# Editing a helical minibinder against a ferritin-like diiron protein

A tyrosine sits at the start of a helix, just after a proline, offering its broad aromatic ring to a binder. The surface around it mixes small hydrophobic patches with many acidic side chains. This is our site, on a bacterial ferritin-like diiron domain-containing protein.

The target sequence: MANQLIDLLNKVLEQEHACAIRYATHAAMVSGPYAEAVAARFKEIAGDEIMHAEMLRDRIITLGGVPSMQVSADDLKHGDNLETMLNINIAEEKHAIKAYLAILKNIPADNIILHRTIEDIIRDEQEHLEELENLVAGH

The starting design, a two-helix minibinder of 63 residues: MSDRDREERRRRKRRRARVIIALILRLIASLIRMLASGSGDPEEIIAMIAILIRLMRHLERRL

Modelled complex:
Amino acid sequence: MANQLIDLLNKVLEQEHACAIRYATHAAMVSGPYAEAVAARFKEIAGDEIMHAEMLRDRIITLGGVPSMQVSADDLKHGDNLETMLNINIAEEKHAIKAYLAILKNIPADNIILHRTIEDIIRDEQEHLEELENLVAGH
Amino acid sequence: MSDRDREERRRRKRRRARVIIALILRLIASLIRMLASGSGDPEEIIAMIAILIRLMRHLERRL
């Protein structure tokens, strides 16, 4: 039971690291007259994902688990233009929210700190999703 | 995360948003000057301005 929760937390930890790499890479690659503003936002989002990874490592250690050092390869996707980058990142934010909601269902009721940790992460991911959806042309 | 930590983080994000909004306004001004001079494809320039306006409006909601 604790091992199942630890495994779920390690999966999202691996996703958070991939997400941070992906946003940082997209920030470096975005081009055009809007690129400086968009890159600044992507860099800030990458920073949020690193903070999420730190929060998850702390929770995994507290549960007696070992934090994974793996990175989710499936979440490492290039985009060759802004529209592709936005669509990739929107899909990944939705996937992350779904994964975190599933984790909430597996947290023991008396582990208040883990509940709040996951809820804080979901709030950030929802804000990221809303920002990205707002930028998509023809949304 | 404590309530104080959340408030400090939101304050930092608002400061960053103000900086980025100022940047966006400068980029829009540059694109408007390109339209006025006939430089570039006007449909592409207008689409770029629309993206910047959408980003700016999103950031303004966070202030």

Each round edits the working design, meaning the best binder so far. All structures and effects here are computed rather than measured, with each outcome drawn from a comparison of predicted interfaces.

## Round 1: L23I/L27E/M48D

On the binder's first helix, Leu23 rests against the target's Glu36 and Ala37, while Leu27 only grazes Pro33 and Ala37. Met48, on the second helix, lies against target Pro33 and Tyr34. Together, the edits are predicted to strengthen binding, and all three enter the working design.

Ile23 and Asp48 keep their predecessors' partners. Glu27 meets target Tyr34 and hydrogen-bonds to the backbone of Glu36 and Ala37, despite Glu36's like charge. Binder Arg26 and Arg62 also gain salt bridges to target Glu36 and Glu44, respectively. A carboxylate suits the exposed backbone amides at the start of a helix, which may explain the gain, though no edit is isolated here.

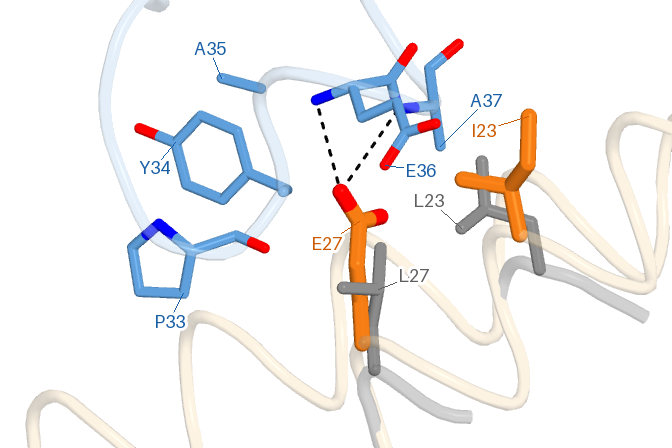
L27E and L23I beside target Pro33 through Ala37, with old side chains in gray, new ones in orange and target residues in blue. Here and below, any dashes link polar atoms that lie close in one sampled model; a bond that most other predictions lack is treated as absent in the text.

## Round 2: R4E/R16I/I51L

Binder Arg4 has no lasting contact, Arg16 leans on target Glu44, and Ile51 touches target Tyr34, Leu82 and His139. The combination is predicted to weaken binding sharply and is dropped.

The variant cannot be placed reliably on the target, so there are no new contacts to read. Any of the three edits could be responsible.

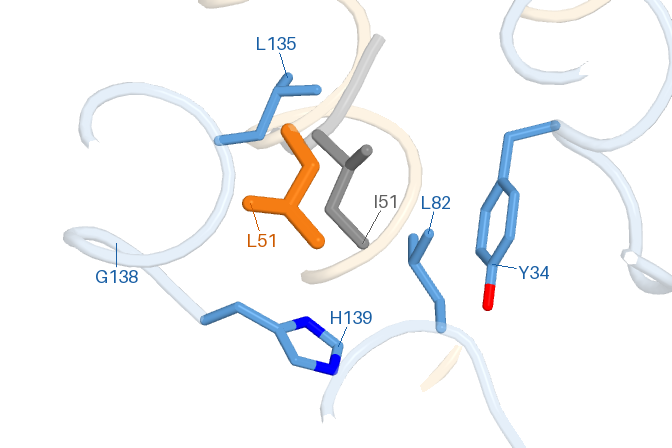
I51L, laid onto the earlier design's pose, near target Tyr34, Leu82, Leu135 and His139.

## Round 3: L31F

Leu31, late in the binder's first helix, sits against target Pro33. Phenylalanine here is predicted to weaken binding greatly, so leucine stays.

The ring still reaches Pro33, but binder Asp48 loses its own contact with that proline. The bulkier side chain may be propping this end of the interface open.

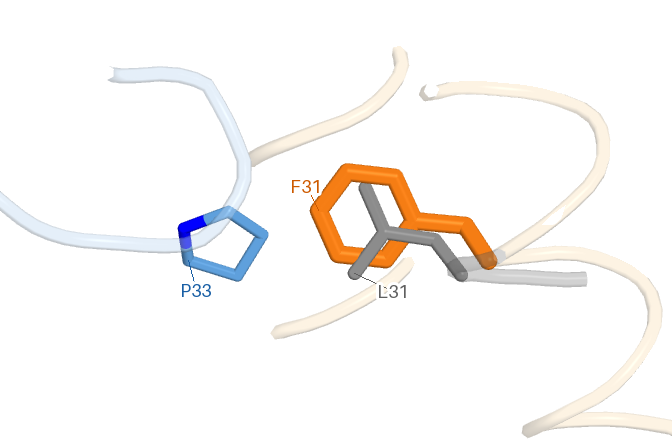
L31F next to target Pro33.

## Round 4: L55Y

From the binder's second helix, Leu55 nestles among target Ala37, Arg41, Glu131 and Leu135. Swapping in tyrosine is predicted to weaken binding severely, and the edit is discarded.

No dependable bound arrangement emerges. A spot this enclosed probably lacks room for a long, rigid ring tipped with a hydroxyl.

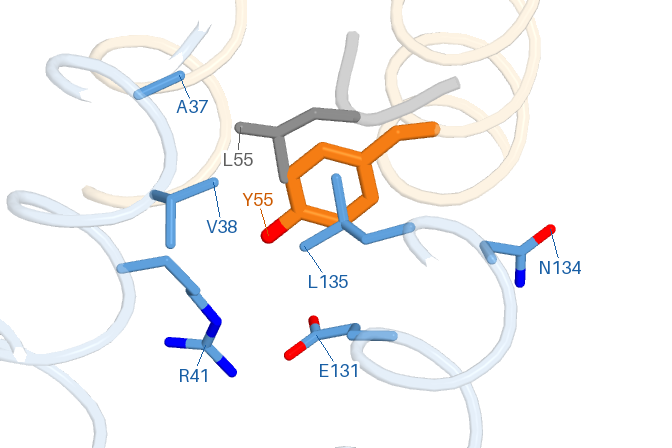
L55Y among target Ala37, Arg41, Glu131 and Leu135.

## Round 5: R9S/K13Y/R54T

Binder Arg9 forms salt bridges with target Asp48 and Asp124 and touches Met51. Binder Lys13 pairs with target Glu127, while Arg54 hydrogen-bonds to the target backbone at Asn134 and Leu135. Replacing all three is predicted to weaken binding by a wide margin, and the working design stands.

The model settles on no trustworthy placement. Removing so much positive charge opposite an acidic surface is a plausible cause, but the blame cannot be divided among the edits.

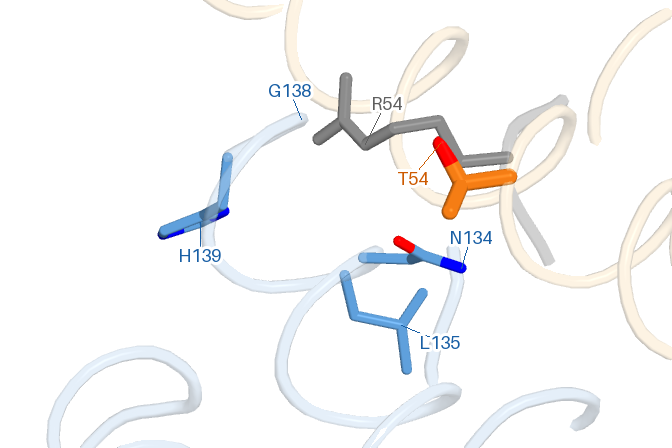
R54T beside target Asn134, Leu135, Gly138 and His139.

## Round 6: R9G

Now binder Arg9, the partner of target Asp48, Asp124 and Met51, changes alone. Glycine is predicted to weaken binding substantially, so arginine remains.

Gly9 makes no stable contact, and binder Met1 also leaves target Met51. A new contact between binder Leu55 and target Val38 does not compensate. The lost salt bridges probably anchor this end of the binder, although glycine may also loosen the helix.

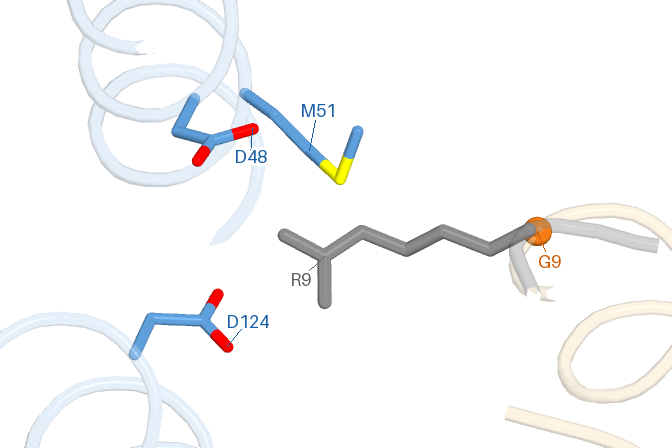
R9G with target Asp48, Met51 and Asp124.

## Round 7: I23K

The binder's Ile23 covers target Glu36 and Ala37. With lysine in its place, binding is predicted to weaken markedly, and the edit is left behind.

Lys23 forms a salt bridge with Glu36 but gives up Ala37. Meanwhile, binder Arg26 loses its bridge to Glu36, binder Glu27 slips off target Tyr34, and binder Met1 parts from target Met51. The lysine seems merely to trade one charge pair for another while sacrificing nonpolar contact.

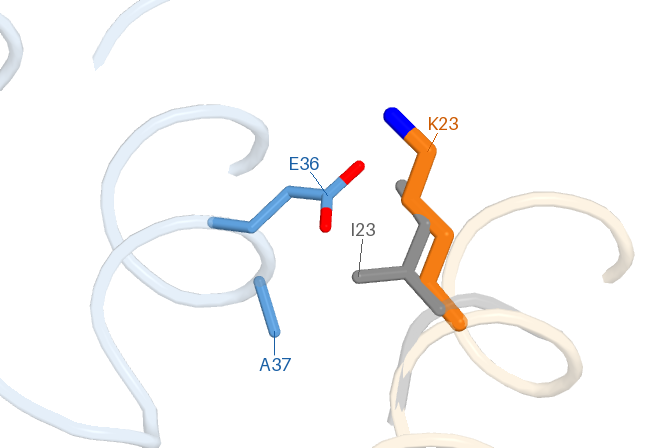
I23K facing target Glu36 and Ala37.

## Round 8: I51Y

Binder Ile51 lies among target Tyr34, Leu82 and His139. Tyrosine at this position is predicted to weaken binding steeply and is not kept.

Tyr51 touches target Leu135 and His139 but neither Tyr34 nor Leu82, and binder Leu59 loses target Arg41. The ring may be too large to sit beside Tyr34, shifting the second helix.

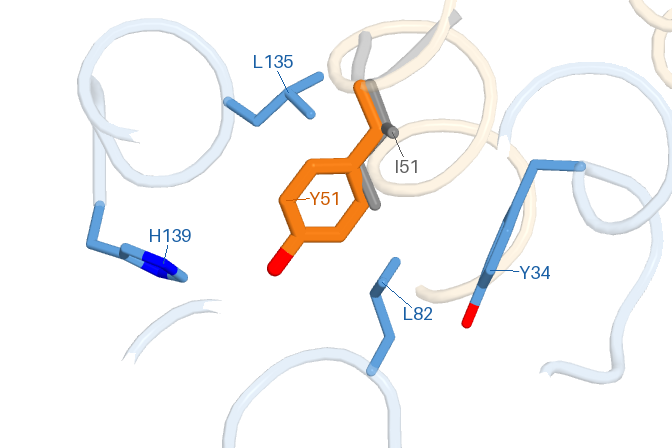
I51Y with target Tyr34, Leu82, Leu135 and His139.

## Round 9: I51L

The same binder isoleucine, still touching target Tyr34, Leu82 and His139, now becomes leucine. This is predicted to strengthen binding, and Leu51 joins the working design.

Leucine reaches target Leu135, as tyrosine does, but also holds on to Tyr34. Its different branching apparently fits better without adding bulk. The loss in round 2 therefore likely involves R4E, R16I or the way the edits combine.

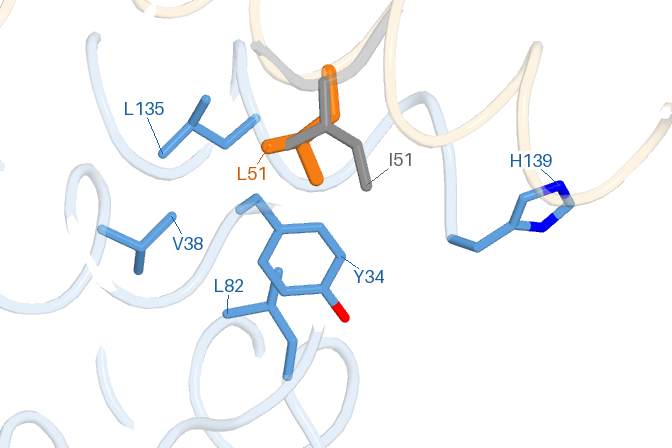
I51L amid target Tyr34, Val38, Leu82, Leu135 and His139.

## Round 10: E44Q

The binder's own Glu44, on its second helix, has no regular partner on the target. Glutamine is predicted to leave binding about the same, so the working design keeps glutamate.

Gln44 just brushes target His139. This position is probably too peripheral for its charge to matter much.

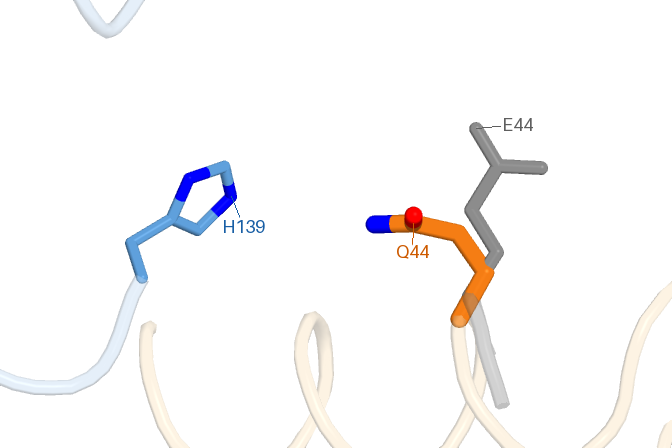
Binder edit E44Q near target His139.

## Round 11: E27F

Binder Glu27 touches target Pro33 and Tyr34 and hydrogen-bonds to the backbone of Glu36 and Ala37. Phenylalanine is predicted to weaken binding drastically, and glutamate stays.

The variant has no convincing docked position. The edit removes a possible repulsion from target Glu36, but a bulky ring cannot replace the hydrogen bonds, which appear to matter more.

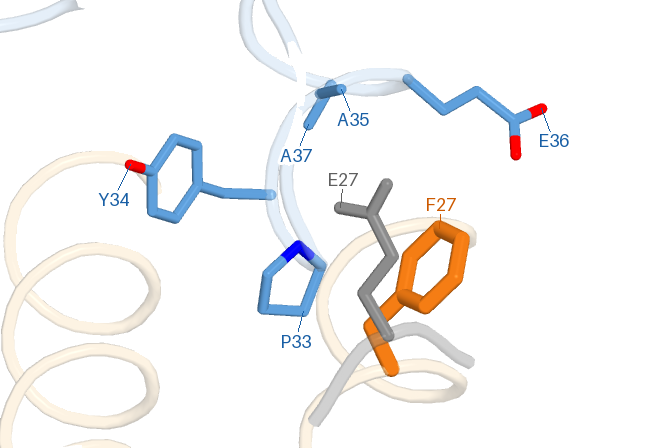
E27F alongside target Pro33 through Ala37.

## Round 12: K13Y

In the current model, binder Lys13 forms a salt bridge with target Asp48. Predicted binding is essentially unchanged with tyrosine, and the edit is not adopted.

Tyr13 has no persistent contact. Binder Arg16 gains a bridge to target Glu44, while binder Arg61 and Arg62 lose theirs to target Glu130 and Glu44. These bridges look dispensable or interchangeable, suggesting that K13Y is not the main trouble in round 5.

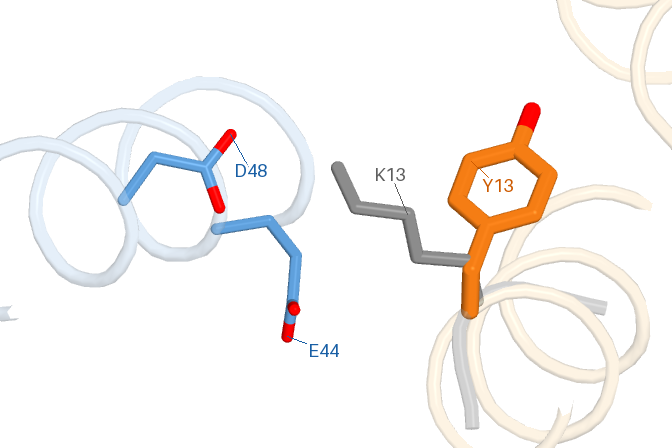
K13Y with target Glu44 and Asp48.

## Round 13: I32E

Ile32, on the binder's first helix, makes no sustained contact with the target. Changing it to glutamate is predicted to strengthen binding, and the edit is carried forward.

Glu32 does not engage the target either, and the bridge from binder Arg61 to target Glu130 disappears. The contacts do not explain this gain.

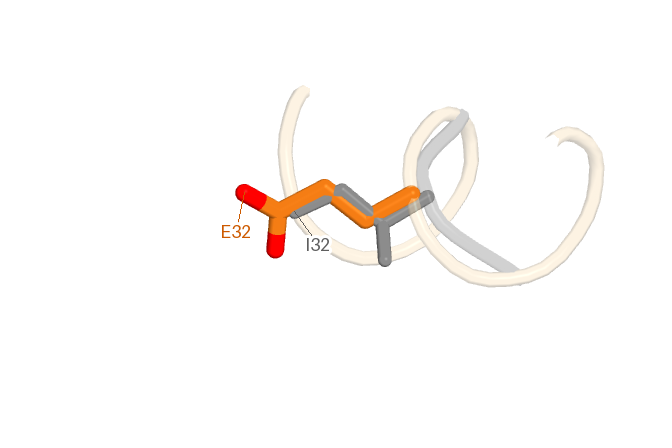
I32E, with no target residue close enough to draw.

## Round 14: E27N

Binder Glu27 still lies against target Tyr34 and bonds to the backbone of Glu36 and Ala37. Asparagine is predicted to weaken binding heavily and is rejected.

The model cannot position this variant with confidence. Asparagine can form hydrogen bonds, but it is shorter and uncharged. Taken with round 11, this suggests that the working design depends on glutamate's reach, its charge or both.

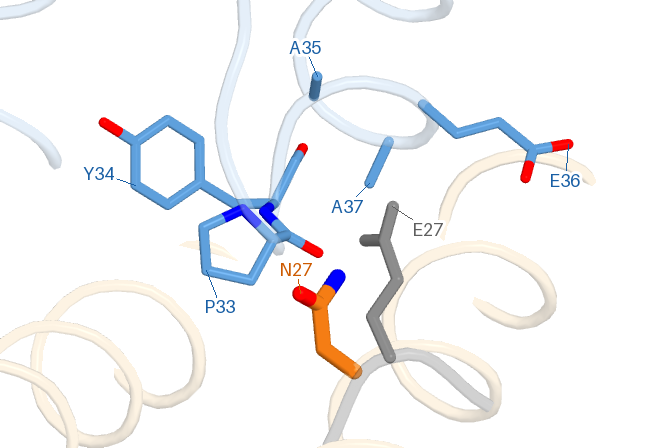
E27N, overlaid on the earlier design's pose, by target Pro33 through Ala37.

## Round 15: A17S/I24A/S39E

Binder Ile24 contacts target Ala37, whereas Ala17 in the first helix and Ser39 in the loop have no consistent partners. This trio is predicted to weaken binding greatly, and none of it is retained.

The bound geometry becomes uncertain. Trimming Ile24 could leave a gap over Ala37, but the other edits may contribute.

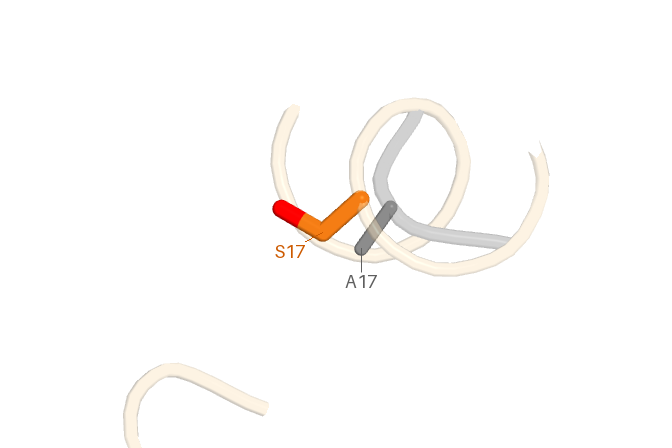
A17S, placed on the earlier design's pose, with no target residue near enough to show.

## Round 16: R62N

Near the binder's C-terminus, Arg62 lies close to the similarly charged target Arg41. Asparagine is predicted to make little difference to binding, so arginine stays.

Asn62 only skims target Glu127. Any repulsion relieved here seems minor.

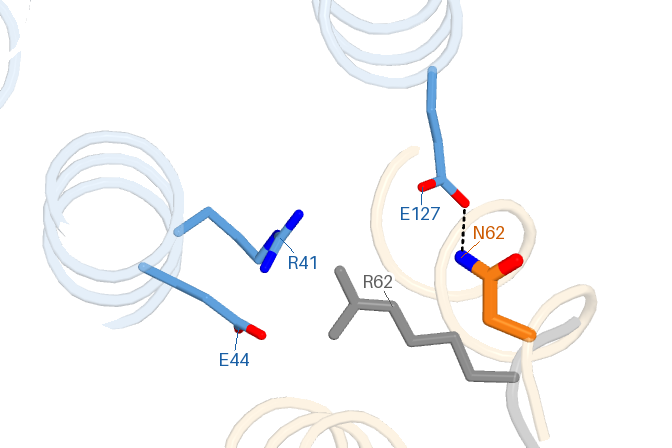
R62N near target Arg41, Glu44 and Glu127.

## What this target wants from a binder

The best design carries L23I/L27E/I32E/M48D/I51L. Its interface is modelled with confidence, and it is predicted to bind far more strongly than the starting design.

The final sequence: MSDRDREERRRRKRRRARVIIAIILREIASLERMLASGSGDPEEIIADIALLIRLMRHLERRL

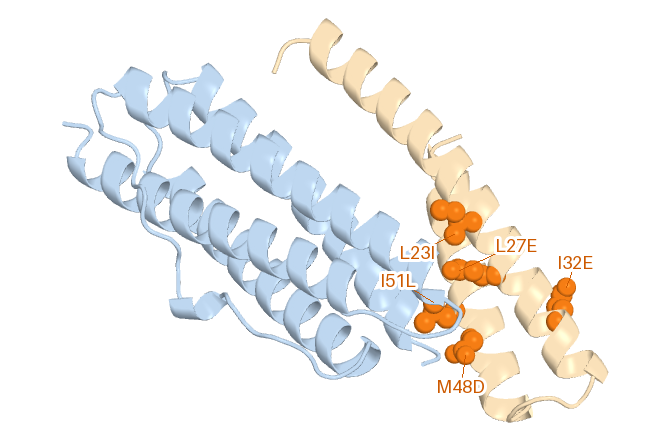
The final complex, with the target in pale blue, the binder in pale orange and side chains that differ from the start as orange spheres.

The predictions favor a close-fitting aliphatic center between polar anchors. Binder Arg9 pairs with target Asp48 and Asp124, and binder Glu27 meets the target backbone at Glu36 and Ala37. Binder Arg54 also bonds to the target backbone, at Asn134 and Leu135, though it is never edited alone.

In the center, binder Ile20, Ile23, Ile24 and Leu55 surround target Ala37, while binder Leu31, Asp48, Leu51 and Leu52 cover the patch formed by target Pro33 and Tyr34. Leucine is favored over isoleucine at binder position 51, and glutamate at 32 for reasons that remain unclear. Binder positions 13, 44 and 62 tolerate the single edits tried.

The predictions argue against aromatic rings at binder positions 27, 31, 51 and 55, against lysine at 23, and against shortening the charged anchors at 9 and 27.